# Side-chain swaps in a minibinder against a bacterial DUF3168 domain-containing protein

Target sequence: MNIADIEDKLISTIEALKEDGINLFTYVGSLGRKGPPTPLTYPCALVYFVGDSNTRSKPRPVYTLNFEIVIMCRNLSLRPEEQAARDSYVLLEAVEQAINGKRLGIDDIEPWTCMSRDFVDYDNGLITYSIKIQTRRYLSVPVPD

Starting binder: MSRREEEYERYRRDIRAILIVLKESGLIERDPEEAIERFREMLESIGLPPRVVELAVEEFRRRIEERLAAGLPPDEGDKSELIDAVIEELRREQ

Structure prediction before any mutation:
Amino acid sequence: MNIADIEDKLISTIEALKEDGINLFTYVGSLGRKGPPTPLTYPCALVYFVGDSNTRSKPRPVYTLNFEIVIMCRNLSLRPEEQAARDSYVLLEAVEQAINGKRLGIDDIEPWTCMSRDFVDYDNGLITYSIKIQTRRYLSVPVPD
Amino acid sequence: MSRREEEYERYRRDIRAILIVLKESGLIERDPEEAIERFREMLESIGLPPRVVELAVEEFRRRIEERLAAGLPPDEGDKSELIDAVIEELRREQ
């Protein structure tokens, strides 16, 4: 299973999120692979591979994989800020709960760890958050003695 | 708000969203030329008018090149300044 397959598993996991039978996100996609996104619709989640690092260890090398999930939502409510804040918090919590502590059917990884959730930007009704996630992966080729 | 001003507000949001995405990905820092190409592609894919795309890409490239020449991180430019420059030019062309 390559990096693109792992990214697709993350995308599929986020795409499946629902509240009361309704999808939480209108668009979920990859940032790191070229392709026309549909016009951005909100709320959306964009997934990308930040990078990895290799630790040579016995009996097998260990790769630490880092992904980021950028969540964007629009605050279109004329109601008090309470409504708008709940919508973004609902999205953040749902994504974390779906991924943290799970393997998501991905081979040879430890369960995902949600490392951070960070506010990124607010401008003209567009609220952006970042979720950084990490896992470790063991390769099948052992390090020689 | 006029129909024209509603279009400008849409352009502001869309350009800003894509700049955020490119910054968060780290692509601007790793490979500025690829980031500029990706910026154009993303703006085109969400359906911004060709003239808006051209202006935004020109401004993005200019600011990246200016920062690199000054020894500054290319991804730390002010997004609002870029966007304002694009919108101001569009207004002049009206």

All structures and outcomes here are computed predictions, unconfirmed by experiment.

## Trial 1

Binder arginine 13 changes to lysine, and glutamate 41 to asparagine. Arg13, on helix 1, lies near the target's similarly charged Arg74; Glu41, on helix 2, has no steady contact. With these swaps, predicted binding weakens. No reliable pose emerges. Lysine keeps the charge but lacks arginine's flat guanidinium group, which may matter, though neither swap is isolated.

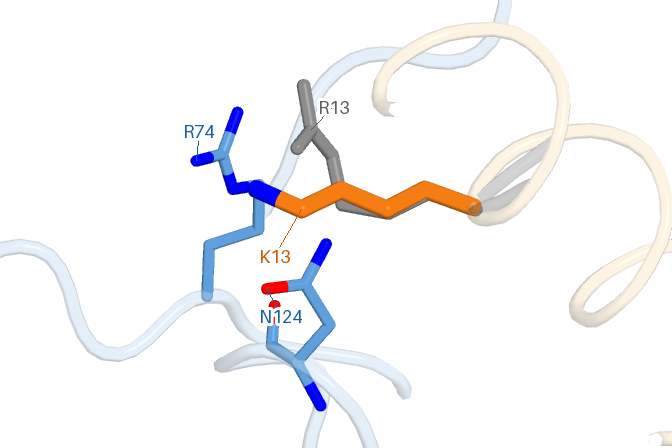
Arginine 13 to lysine, overlaid on the earlier pose, with the old side chain gray, the new orange, and target Arg74 and Asn124 blue. In every panel, a dashed line is a polar contact in that particular model; the text goes by what most predictions agree on, which may be fewer bonds.

## Trial 2

Binder isoleucine 20, which rests against target Met72 and Asp121 from helix 1, becomes leucine. Modelled binding deteriorates, and the binder's placement becomes uncertain. The two side chains are isomers, so the site probably depends on shape as well as hydrophobicity.

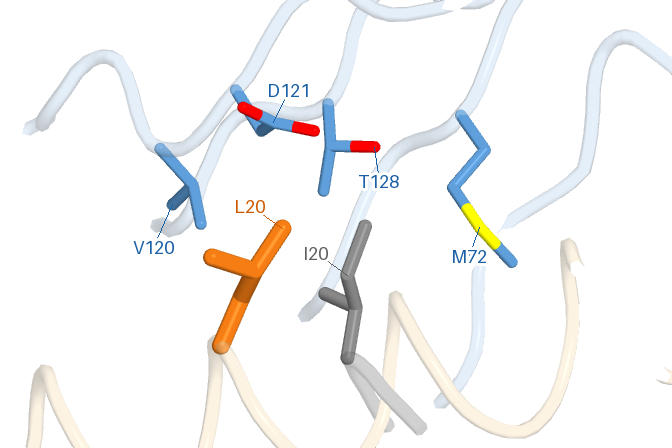
Isoleucine 20 to leucine, with target Met72, Asp121 and Thr128.

## Trial 3

Binder arginine 13, near target Arg74, changes to aspartate, and alanine 17, against target Met72, to tyrosine. Predicted binding is worse than that of the current lead, still the starting design. No dependable pose results. A ring may crowd the space alanine occupies, but either swap could be responsible.

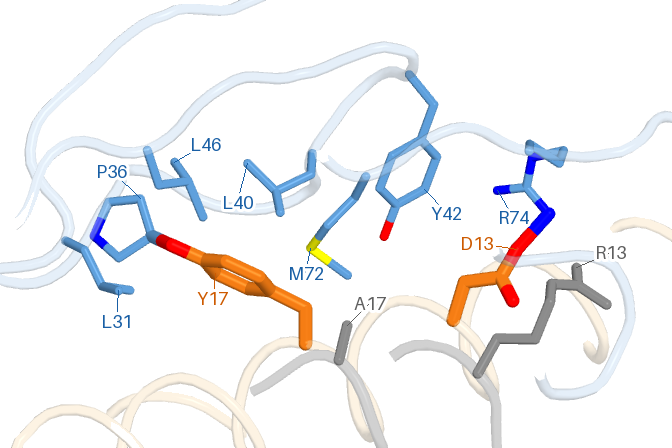
Alanine 17 to tyrosine and arginine 13 to aspartate, with target Tyr42, Met72 and Arg74.

## Trial 4

On the binder's helix 1, glutamate 9 changes to glutamine and glutamate 24 to phenylalanine. Glu9 grazes target Asn124, while Glu24 touches target Val120 and the likewise negative Glu68. When these swaps enter the current lead, predicted binding improves, and both are kept.

The pose shifts. Gln9 hydrogen-bonds to Asn124, and Phe24 lies against target Glu68, Val70, Val120 and Ser130. Binder Arg16 gains a salt bridge to target Asp123, while binder Met42 leaves target Leu31. Replacing a repelled charge with a ring plausibly suits this partly nonpolar strand surface, although Gln9 may contribute.

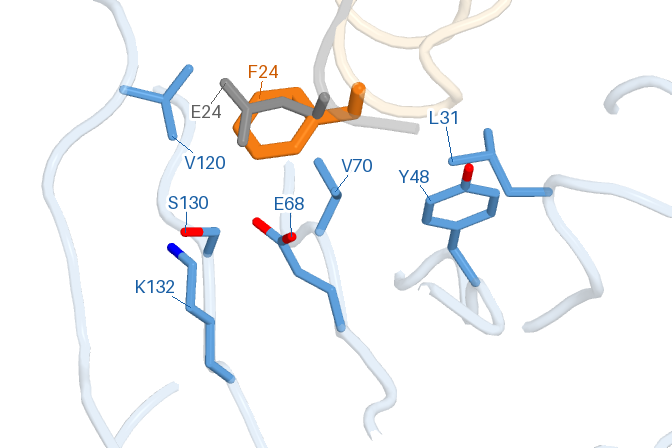
Glutamate 24 to phenylalanine, with target Glu68, Val70, Val120 and Ser130.

## Trial 5

Binder serine 80, on helix 4 and just brushing target Asp123, becomes leucine. Computed binding deteriorates sharply, with no settled pose. A bulky nonpolar group may fit poorly beside a carboxylate, but so faint a contact hardly explains the loss.

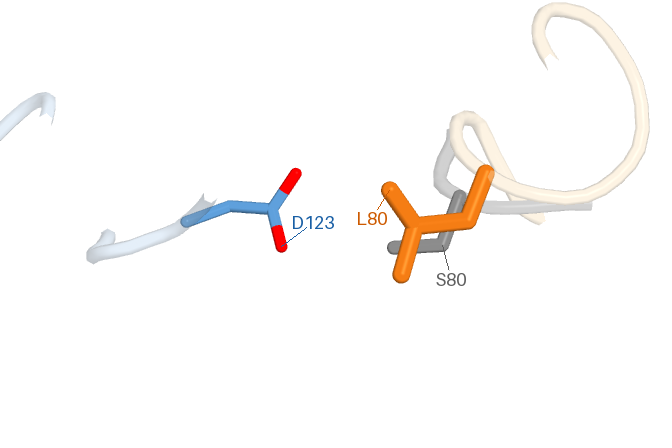
Serine 80 to leucine, with target Asp123.

## Trial 6

Binder alanine 17 changes to isoleucine, and phenylalanine 24 back to glutamate. Ala17 lightly touches target Leu40, Tyr42, Met72 and Leu126; Phe24 covers the patch around target Val70. Predicted binding is worse than the current lead's, and the pose is unresolved. Restoring a negative charge beside target Glu68 is a likely cost, and added bulk at 17 may be another.

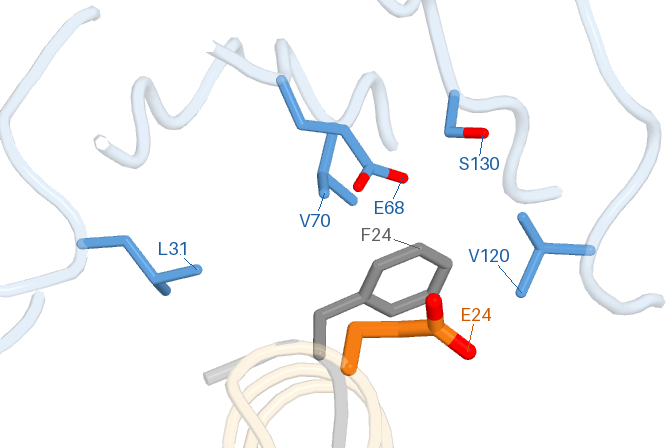
Phenylalanine 24 to glutamate, overlaid on the earlier pose, with target Glu68, Val70 and Val120.

## Trial 7

Binder aspartate 14, on helix 1 and skimming target Leu40 and Tyr42, becomes asparagine. With this swap, predicted binding improves greatly, and the variant becomes the current lead.

Asn14 itself only grazes target Pro39 and Tyr42. The new contacts arise on helix 2: binder Met42 meets target Thr38, and binder Ser45 hydrogen-bonds to that threonine's side chain and backbone. Removing a charge beside this largely nonpolar loop may let it settle against the binder.

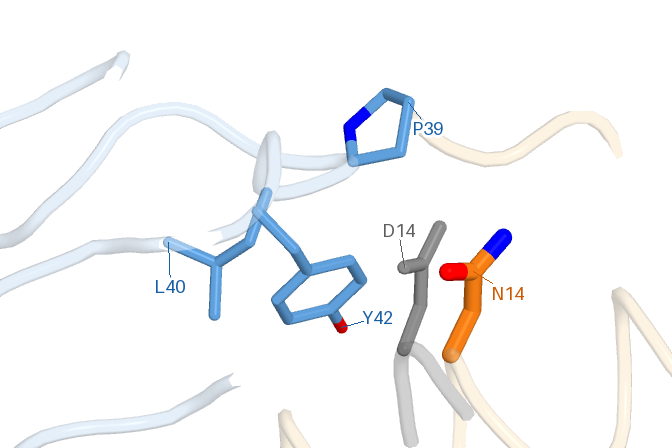
Aspartate 14 to asparagine, with target Pro39, Leu40 and Tyr42.

## Trial 8

Binder arginine 13, now lying against target Arg74 and Asn124, changes to aspartate on its own. Modelled binding deteriorates severely, leaving no trustworthy pose. Although aspartate complements Arg74 in charge, it is short, which suggests that reach and packing surface matter more here.

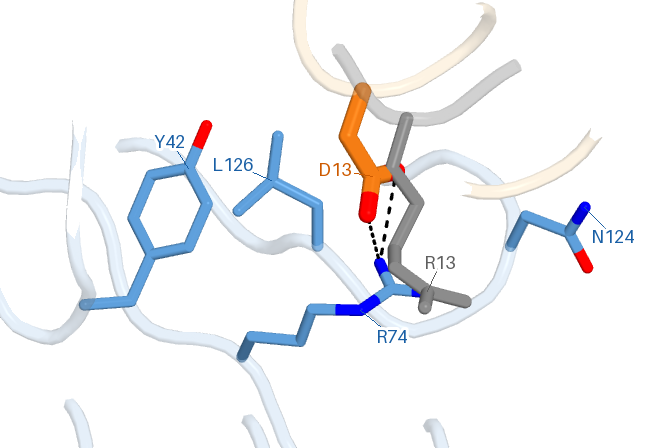
Arginine 13 to aspartate, with target Tyr42, Arg74 and Asn124.

## Trial 9

Binder methionine 42, which contacts target Thr38, becomes phenylalanine. Predicted binding is far worse than the current lead's. The ring sits on target Leu40 instead, and Thr38 loses both its hydrogen bonds to binder Ser45 and its packing with binder Ile46. The rigid ring probably disturbs a loop fit that flexible methionine permits.

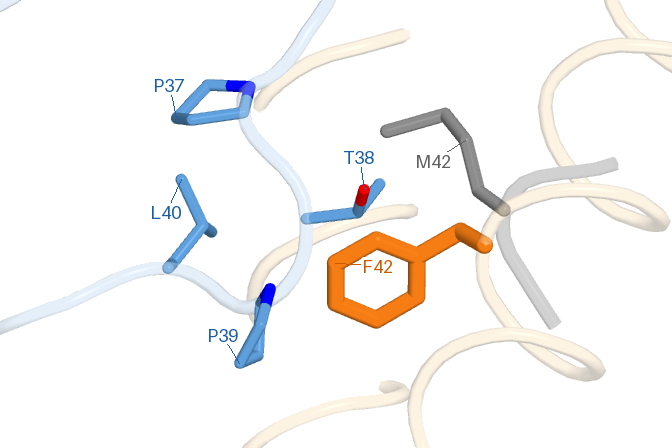
Methionine 42 to phenylalanine, with target Thr38, Pro39 and Leu40.

## Trial 10

Binder valine 21 changes to alanine, and phenylalanine 24 to leucine. Val21 touches target Pro36 from helix 1, and Phe24 spans target Glu68, Val70, Val120 and Ser130. When both swaps are introduced, computed binding weakens greatly.

Ala21 meets target Leu31, and Leu24 retains only the two valines. Binder Asn14 and Ala17 gain contacts around target Tyr42, but helix 2 loses much of its hold on target Thr38. The smaller side chains probably underfill the interface, though their separate effects are unknown.

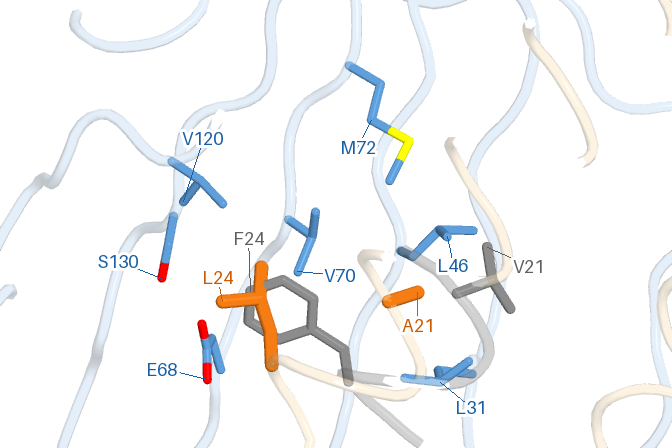
Phenylalanine 24 to leucine and valine 21 to alanine, with target Leu31, Val70 and Val120.

## Trial 11

Binder isoleucine 20, seated against target Met72, Asp121 and Thr128, becomes methionine. Predicted binding deteriorates steeply, and no clear pose remains. Together with the leucine result, this suggests that the site prefers isoleucine's compact, beta-branched shape.

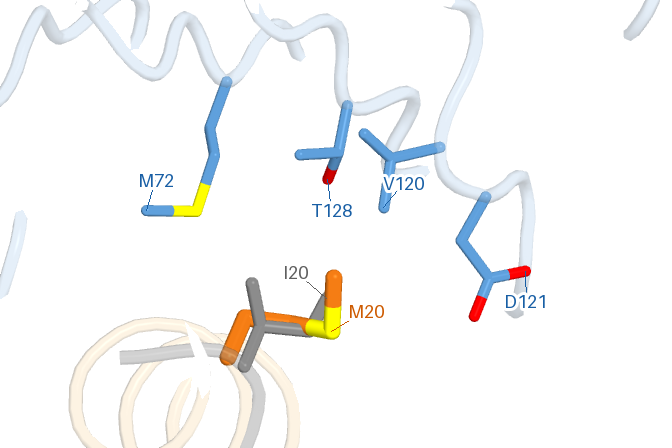
Isoleucine 20 to methionine, with target Met72, Asp121 and Thr128.

## Trial 12

Binder glutamine 9 changes to alanine, and arginine 13 to aspartate. Gln9 hydrogen-bonds to target Asn124, and Arg13 touches both that residue and target Arg74. Modelled binding is far worse than the current lead's, without a reliable pose. Asp13 alone is already very costly, so little can be inferred about Ala9.

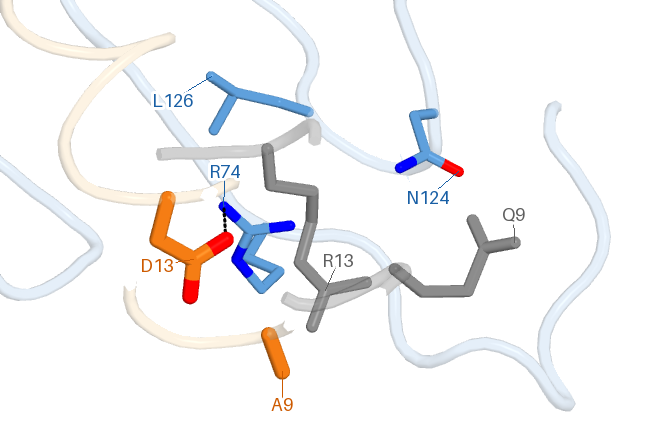
Arginine 13 to aspartate and glutamine 9 to alanine, with target Arg74 and Asn124.

## Trial 13

Binder asparagine 14 changes back to aspartate, and arginine 38 to lysine. Asn14 brushes target Pro39 and Tyr42; Arg38, on helix 2, brushes target Lys34 and Gly35. With this pair, predicted binding weakens greatly.

Asp14 has no steady contact, Lys38 rests on target Pro36, and binder Ser45 loses its bond to the backbone of target Thr38. This partly reverses trial 7, pointing to the restored charge, although the lysine may share responsibility.

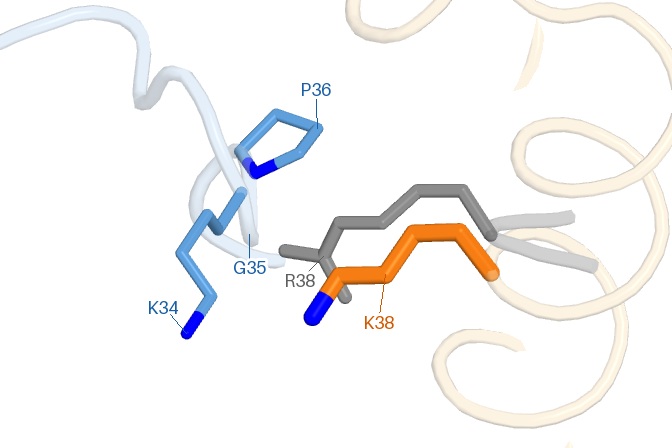
Arginine 38 to lysine, with target Lys34, Gly35 and Pro36.

## Trial 14

Binder arginine 13, against target Arg74 and Asn124, changes to tyrosine. Glutamate 59, on the binder's helix 3 and without steady contact, changes to asparagine. Computed binding improves, and both swaps pass into the current lead.

Tyr13 keeps arginine's partners and adds target Tyr42, to which binder Asn14 now hydrogen-bonds. Binder Arg12 and Arg16 engage Asn124 as Gln9 releases it, and binder Ile20 leaves target Met72. The ring plausibly supplies a broad packing surface without repelling Arg74. Asn59 makes no steady contact, but an indirect contribution remains possible.

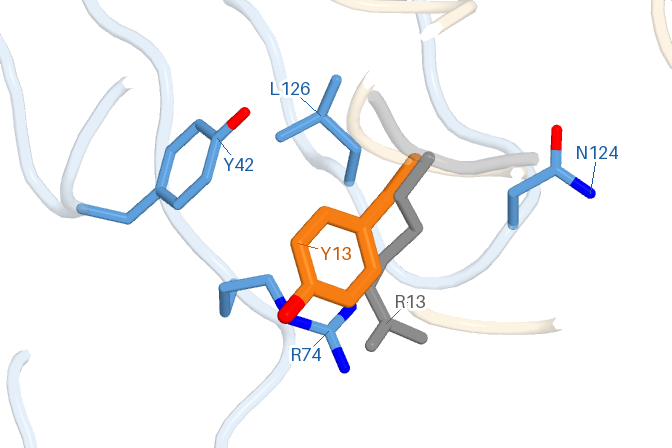
Arginine 13 to tyrosine, with target Tyr42, Arg74 and Asn124.

## Trial 15

Binder valine 21, on target Pro36, changes to tyrosine, and phenylalanine 24 to arginine. Phe24 now touches target Leu31, Tyr48, Glu68, Val70 and Val120. Predicted binding is far worse than the current lead's, and the pose is indeterminate. Crowding at 21 and charge at 24 are both possible causes.

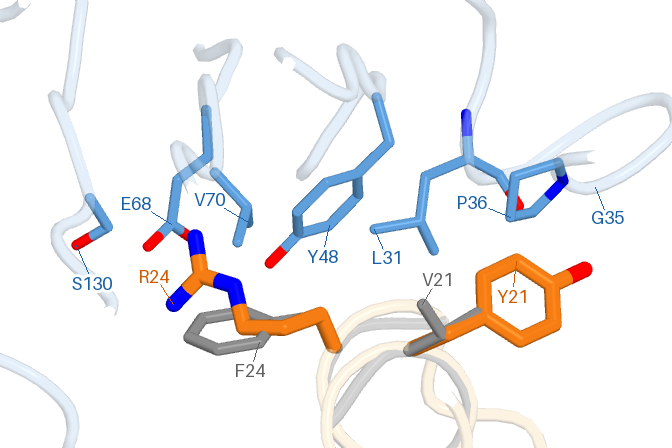
Phenylalanine 24 to arginine and valine 21 to tyrosine, overlaid on the earlier pose, with target Pro36, Tyr48 and Glu68.

## Trial 16

Binder phenylalanine 24, on that same patch, changes to arginine alone. With this swap, modelled binding weakens greatly, again with no dependable pose, so Arg24 is damaging even without Tyr21. Arginine could pair with target Glu68, but the surrounding nonpolar residues apparently favor an uncharged ring.

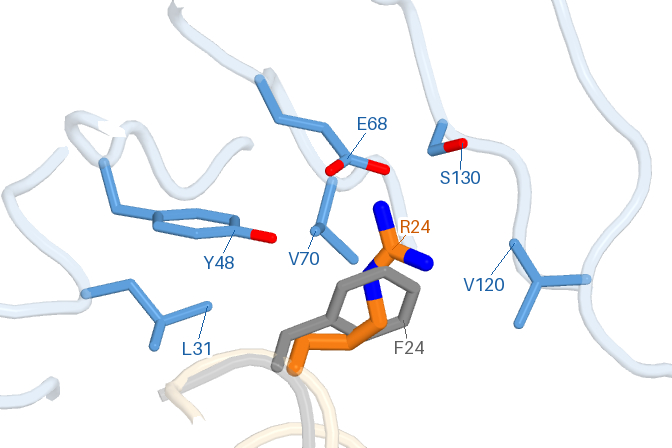
Phenylalanine 24 to arginine, overlaid on the earlier pose, with target Leu31, Tyr48, Glu68 and Val70.

## What the target favors

The best design comes from trial 14 and carries Gln9, Tyr13, Asn14, Phe24 and Asn59. Its interface is confidently modelled, and its predicted binding is far better than the starting design's.

Final binder: MSRREEEYQRYRYNIRAILIVLKFSGLIERDPEEAIERFREMLESIGLPPRVVELAVENFRRRIEERLAAGLPPDEGDKSELIDAVIEELRREQ

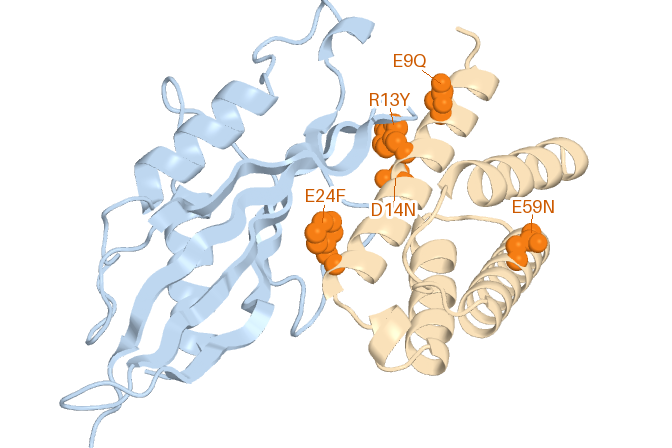
The final complex, with the target pale blue, the binder pale orange and side chains that differ from the start as orange spheres.

The predictions favor an interface carried mainly by the binder's helix 1. They favor phenylalanine at 24 over the target's Val70 patch, isoleucine at 20 against Asp121 and Thr128, tyrosine at 13 beside Tyr42 and Arg74, and neutral asparagine at 14. Binder Ala17 and Val21 appear well sized, though neither is varied alone. Binder Arg16, never varied, forms salt bridges with target Asp121 and Asp123. On helix 2, flexible Met42, hydrogen-bonding Ser45 and nonpolar Ile46 hold the target's Thr38 loop.

The predictions disfavor aspartate at binder positions 13 and 14, either charge at 24, leucine or methionine at 20, phenylalanine at 42 and leucine at 80. Near the target's Arg74 and Glu68, they favor aromatic packing over simply supplying the opposite charge.